User: The target is bacterial 6-carboxy-5,6,7,8-tetrahydropterin synthase: METQTPITITKEYRWEMGHRLAAHAGHCRNLHGHSYRAVVALTGHAGENGMVLDFAEVTEAVRPIIDSLDHATMLQDSDEPLTGMLCSLGLKVVSVPFTPTTEELCRWMLGEIAGGLKARGAAGTLALTIHETSTSTVTMSQRL

The starting design is a 93-residue minibinder: GEKLPKFTKEELEAFEIFVDSAFEAFDDEDDEGNFRFLAEQLWRALTRLLERAEAAGSDDDYFGISLEYLRALKDIVREAMEEHGYDDFERLQ

Co-folded model of the target and the binder:
Amino acid sequence: METQTPITITKEYRWEMGHRLAAHAGHCRNLHGHSYRAVVALTGHAGENGMVLDFAEVTEAVRPIIDSLDHATMLQDSDEPLTGMLCSLGLKVVSVPFTPTTEELCRWMLGEIAGGLKARGAAGTLALTIHETSTSTVTMSQRL
Amino acid sequence: GEKLPKFTKEELEAFEIFVDSAFEAFDDEDDEGNFRFLAEQLWRALTRLLERAEAAGSDDDYFGISLEYLRALKDIVREAMEEHGYDDFERLQ
Repeated sequence: METQTPITITKEYRWEMGHRLAAHAGHCRNLHGHSYRAVVALTGHAGENGMVLDFAEVTEAVRPIIDSLDHATMLQDSDEPLTGMLCSLGLKVVSVPFTPTTEELCRWMLGEIAGGLKARGAAGTLALTIHETSTSTVTMSQRL
Repeated sequence: GEKLPKFTKEELEAFEIFVDSAFEAFDDEDDEGNFRFLAEQLWRALTRLLERAEAAGSDDDYFGISLEYLRALKDIVREAMEEHGYDDFERLQ
């Protein structure tokens, strides 16, 4: 029998990233940057080793994703010539097939993190909270 | 020296959007994350443009943008960063 009481472990990650919402009414074409914070929560049962998952394993699953975003501008893949211009200036761009809202960012990151955690044997429920600002957050969860 | 192709009209417009975004952030004292991100990005871009122009031996026009103008923009970014208490901008490369 597994333990009966679920345990939630959490880790926090931060990065700087810009984006723009090209879907706004033609005039909202400016870039905006944020100091993002992600809270990764994994709820499951402690195994015979006493852990839900080693914190180092959580970070190994999450850190590459954070590093891919850090100091980048996230743009929808149709957002040209802005993407090409920023790249030509030596700036980091992450090109995505969705409108880069915080909701879509959260959806994408949740899927990527879930994949990394599953590959490391994690089971249970993953919740991701992204803080776009000190007062604005988006939360999504999924089973692993 | 080696010269790179000038920006197209559309690329110059995109560069203007980037600059305008940064200046908008400079005027908004309540959004430090936006300010820091855009100031750092614009600083890096301007630094790279001027370095490439110097390496290429250009004296007047790089990407279709005056070097004098690029230097003036970089000074404006420096002043904005100093005004906001940001003092490690030389490490942005």

Where do they meet?

Model: Two binder helices cover a hydrophobic target patch around L31, L82, M85 and L89, and the strands beside it. All structures here are computed, and so is each verdict on whether binding strengthens, weakens or holds; nothing is measured. Each variant is compared with the working design, the best so far. Replacements are always in the binder, and the residues they touch are the target's.

User: What about F to M at position 15 and D to S at 20, in the first helix?

Model: F15 rests on M85 and L89, while D20 grazes N30. The variant ranks worse. M15 keeps only M85, suggesting that the ring's breadth matters.

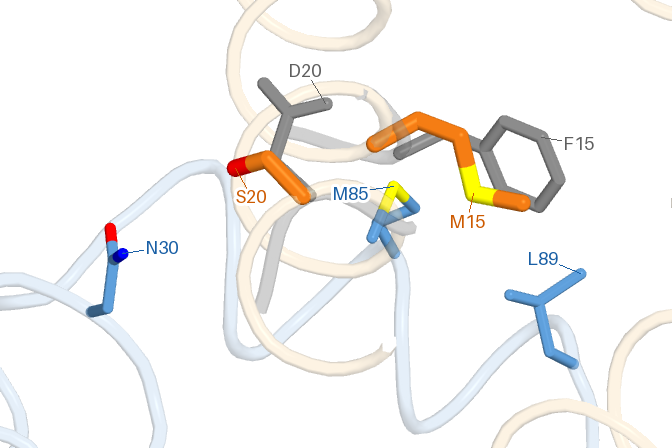
F to M at 15 and D to S at 20, with old side chains gray, new ones orange, and target N30, M85 and L89 blue. Throughout, dashed lines are the polar contacts of just the one model drawn; the text counts only contacts that most of the models share.

User: In the second helix, F to L at position 37 and R to Y at 48?

Model: F37 nestles among target E16, M17, G18, G33, H71 and A72; R48 touches G90. This is a predicted loss. Y48 moves to L89, and the smaller L37 loses E16, G18 and A72, probably underfilling its site.

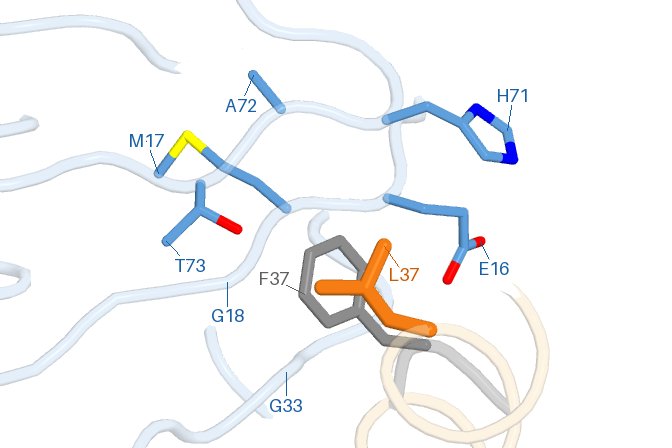
F to L at 37, near target M17 and H71.

User: A to I at position 14 and F to L at 15?

Model: A14 touches L82, beside F15 on M85 and L89. The pair ranks far worse. I14 adds M85 and L86, but L15 disengages, which may outweigh that extra packing.

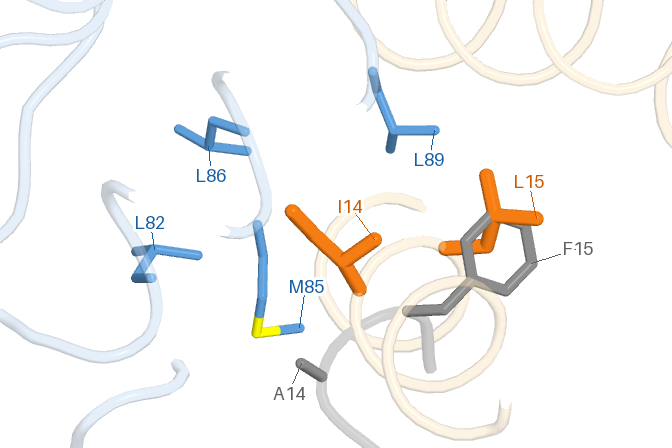
A to I at 14 and F to L at 15, overlaid near target L82, M85 and L89.

User: E to L at position 11 and G to Y at 33?

Model: E11 meets P81; binder G33 skims target G33, H34 and S35. A large loss is predicted. L11 switches to M85, Y33 meets H32, and binder F15 loses L89. The new contacts apparently displace better ones.

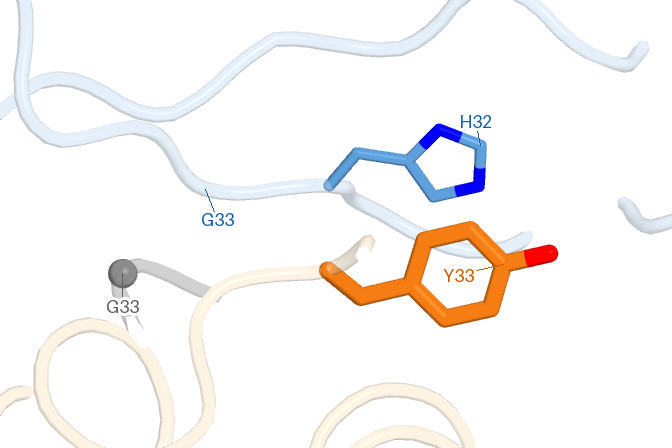
G to Y at 33, overlaid near target H32 and G33.

User: I to F at position 17 and F to L at 37?

Model: I17 brushes R20, R29 and N30; F37 covers the strand site. This ranks far worse. F17 gains packing on R20, N30 and L82, but L37 again sheds contacts, making it the likelier culprit.

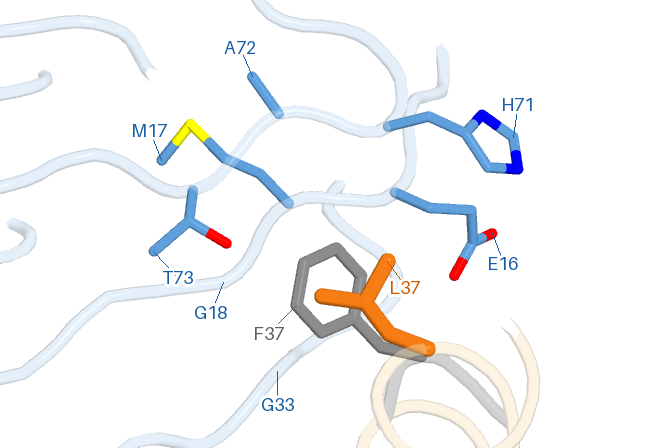
F to L at 37, near target E16, G18 and A72.

User: F to M at position 15 and N to S at 34?

Model: F15 spans M85 and L89; N34 touches H32 and hydrogen-bonds to target G33. The pair is expected to hurt. S34 keeps those bonds but loses H32, and M15 again misses L89. Either could contribute.

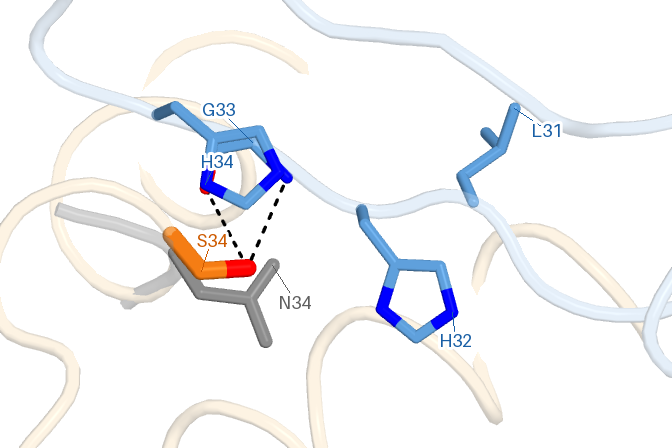
N to S at 34, near target H32 and G33.

User: I to V at position 17 and E to A at 24?

Model: I17 lies loosely near N30, to which E24 hydrogen-bonds. Both are predicted to be tolerated, though neither is kept. V17 stays loose and A24 forfeits the bond, which seems dispensable.

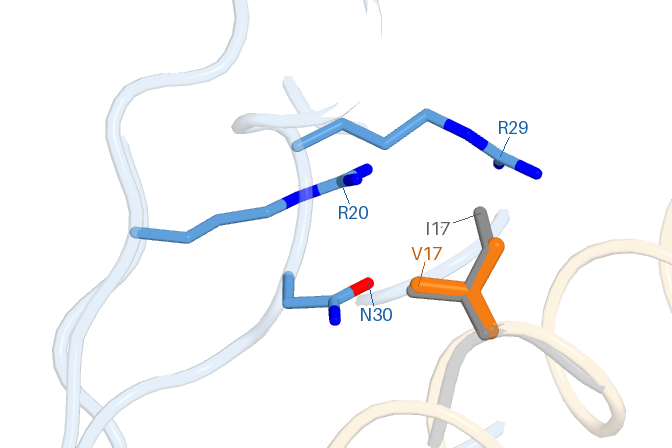
I to V at 17, near target R20, R29 and N30.

User: L to I at position 4 and I to F at 17?

Model: Loop residue L4 has no lasting contact, and I17 only glancing ones. This is a predicted gain and becomes the working design. I4 stays clear, while F17 settles against R20, N30 and L82, plausibly bridging a gap isoleucine leaves open.

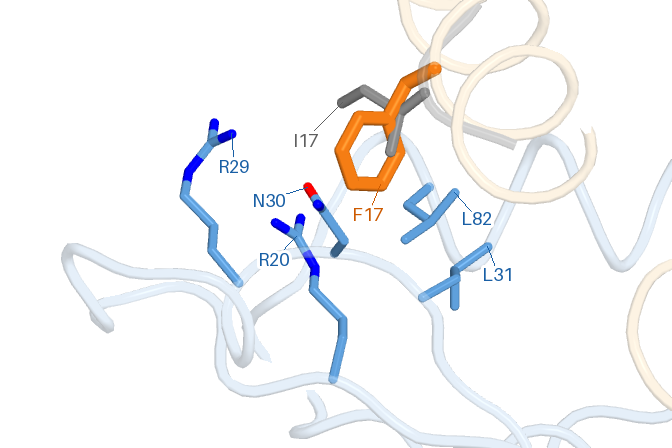
I to F at 17, near target R20, N30 and L82.

User: F to M at position 37 and R to L at 48?

Model: F37 fills the strand site; R48 now hydrogen-bonds to G90's backbone. The variant ranks worse. M37 retains the ring's partners without its flat, rigid shape, and L48 trades the bond for L89. Either may be costly.

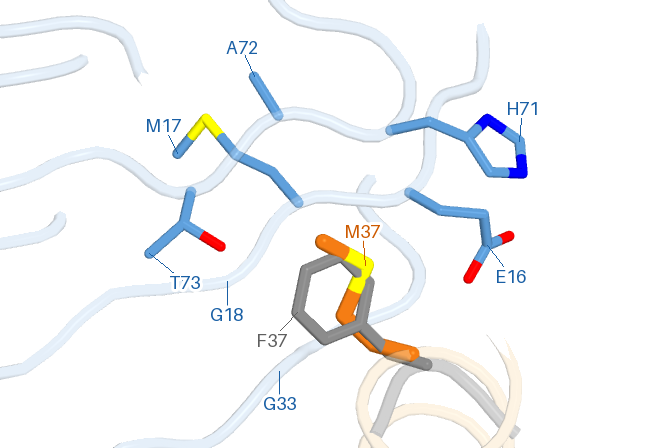
F to M at 37, near target M17 and H71.

User: I to L at position 4 and R to G at 52?

Model: I4 sits clear; R52 hydrogen-bonds to S88's backbone. No change is predicted, and the working design stays. G52 loses an apparently optional bond. Restoring L4 seems harmless, pointing to F17 for the earlier gain.

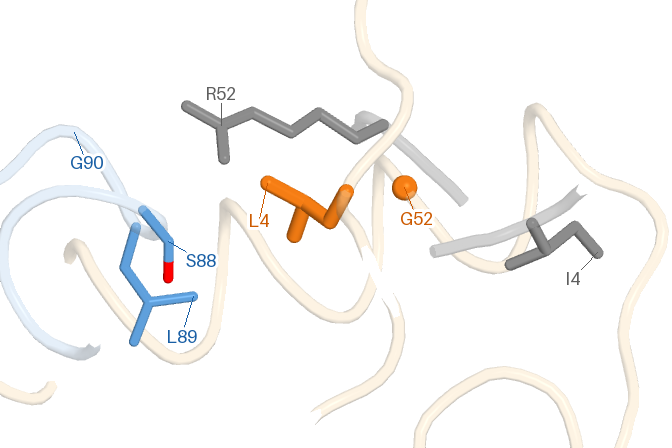
R to G at 52 and I to L at 4, near target S88 and L89.

User: F to H at position 18 and R to M at 48?

Model: F18 sits among L31, M85, L86, L89 and L91; R48 bonds to G90. This is predicted to be severely damaging. No reliable placement emerges, so contacts cannot explain it, though polar histidine probably suits that oily patch poorly.

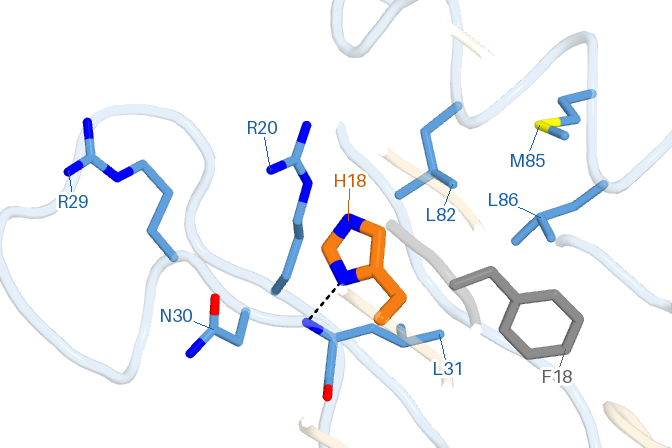
F to H at 18, with target L31, M85 and L86.

User: F to W at position 7 and E to K at 11?

Model: F7 reaches from a loop to M85 and L89; E11 now only skirts P81 and M85. The ranking holds, and neither is kept. W7 retains both partners, so a larger ring seems to fit, and K11 stays peripheral.

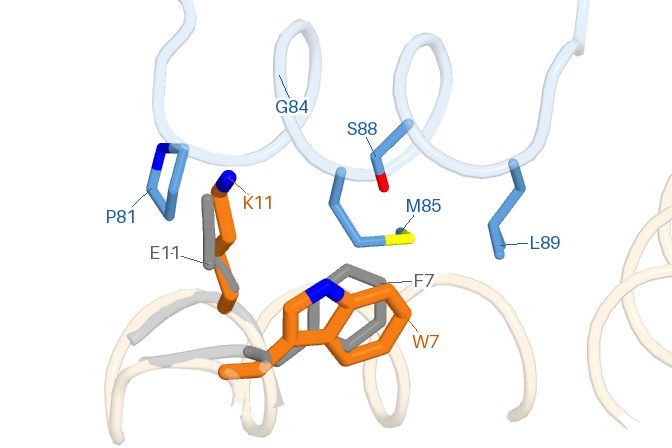
F to W at 7 and E to K at 11, near target P81, M85 and L89.

User: S to N at position 21 and G to A at 33?

Model: S21 hydrogen-bonds to L31's backbone; binder G33 skims target G33 and S35. The predicted loss is large. N21 loses that bond and the binder shifts, perhaps because asparagine is too long there.

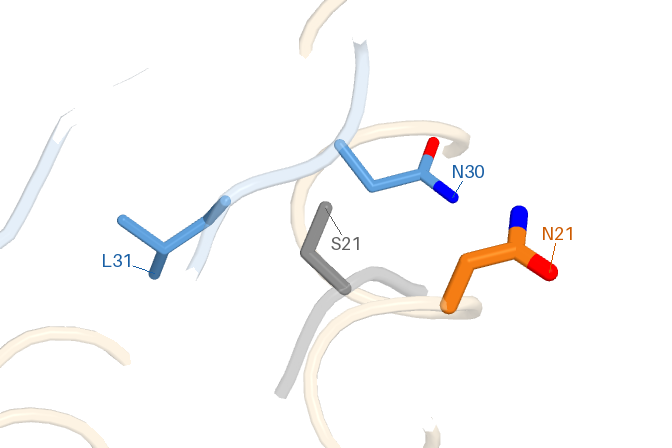
S to N at 21, near target N30 and L31.

User: F to Y at position 7 and F to V at 15?

Model: Both rings cover M85 and L89. The variant ranks far worse. Neither new residue holds a contact, likely leaving that hydrophobic surface poorly covered.

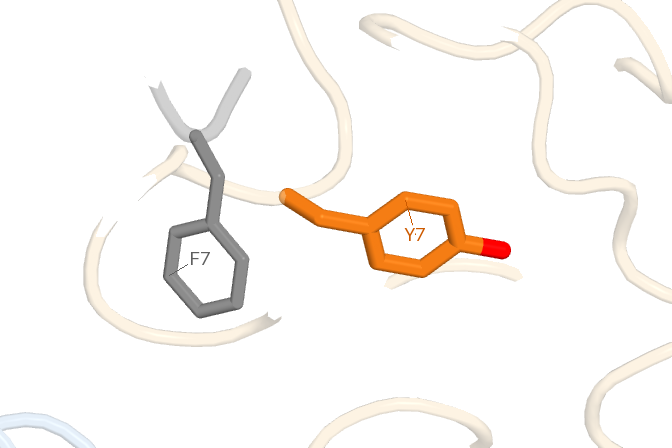
F to Y at 7, with the old binder overlaid on the new pose.

User: A to Q at position 45 and L to K at 49?

Model: Both touch L89, and A45 also meets L91. These are expected to hurt badly. The binder cannot be placed confidently; long polar side chains presumably fit poorly against those leucines.

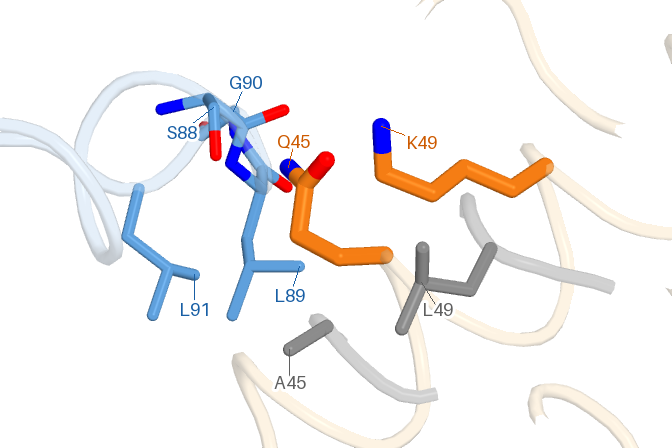
A to Q at 45 and L to K at 49, overlaid on the earlier pose near target L89 and L91.

User: G to A at position 33 and R to S at 52?

Model: The glycine skims target G33 and S35; R52 bonds to S88. This ranks about level and is not kept. A33 meets H34 and S35 while S52 lets go. Alanine's apparent fit implicates binder N21 in the earlier loss.

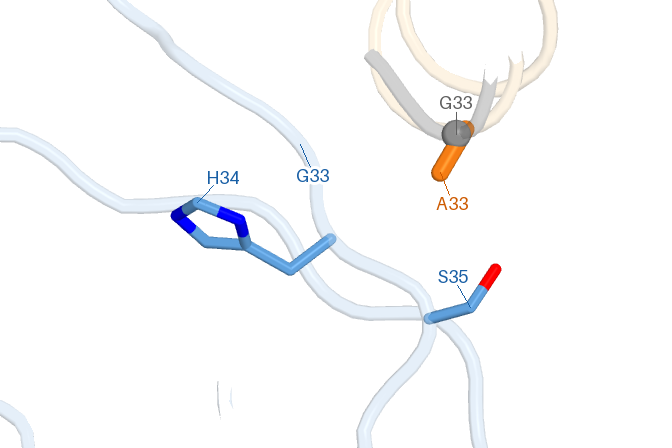
G to A at 33, near target H34 and S35.

User: G to A at position 33 and A to G at 45?

Model: Binder G33 hardly reaches the strand; A45 touches L89 and L91. The pair is predicted to be advantageous, and both join the working design. A33 lies against H34 and S35, while G45 eases off the leucines. The added methyl may help, but it brought no gain alongside S52, so contacts don't fully explain this.

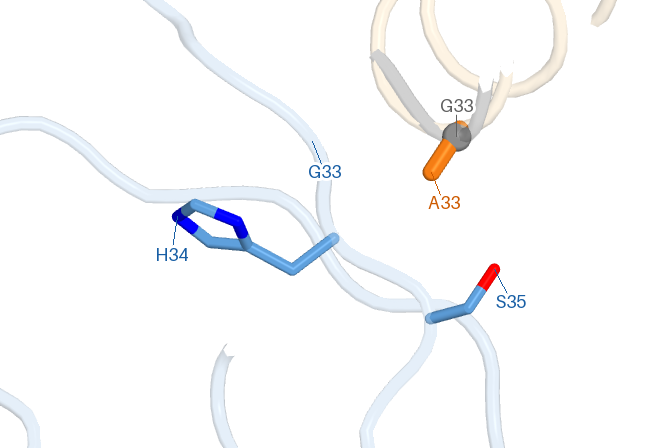
G to A at 33, beside target G33, H34 and S35.

User: E to D at position 16 and L to M at 38?

Model: Binder E16 has no stable partner; L38 touches L31. The prediction is neutral, and neither is kept. D16 stays clear, and M38 adds H32 without evident benefit.

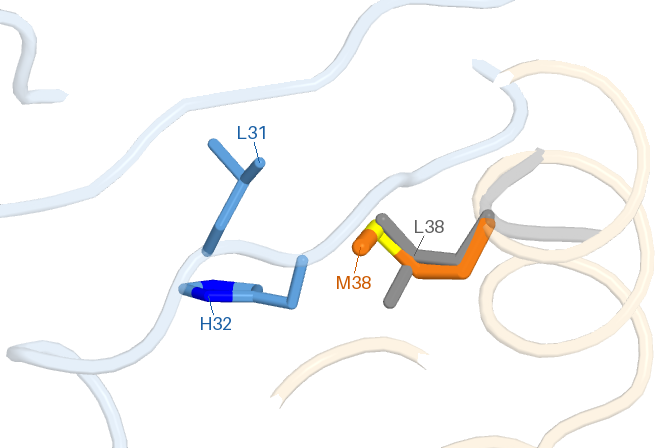
L to M at 38, near target L31 and H32.

User: Which design ranks best overall?

Model: The one carrying I4, F17, A33 and G45, which ranks better than the start and has a confidently predicted interface: GEKIPKFTKEELEAFEFFVDSAFEAFDDEDDEANFRFLAEQLWRGLTRLLERAEAAGSDDDYFGISLEYLRALKDIVREAMEEHGYDDFERLQ

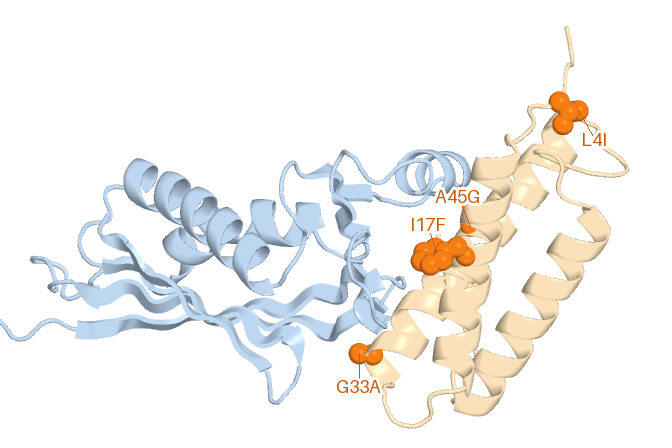
The final complex, with target pale blue, binder pale orange and changed side chains as orange spheres.

User: What does this target want from a binder?

Model: The predictions favor aromatic rings at binder positions 7, 15 and 18 over target M85 and L89, with phenylalanine at 17 against R20, N30 and L82, and at 37 against the strands. They favor binder S21 and N34 bonding to the target backbone, alanine at 33 paired with glycine at 45, and a hydrophobic residue at 49. The hydrogen bonds from 24 and 52 look optional.

Replacements come in pairs, so individual blame is tentative. Still, the predictions argue against removing the rings at 15 or 37, putting larger side chains at 21 or a bulky one at 33, and adding polar groups at 18, 45 or 49.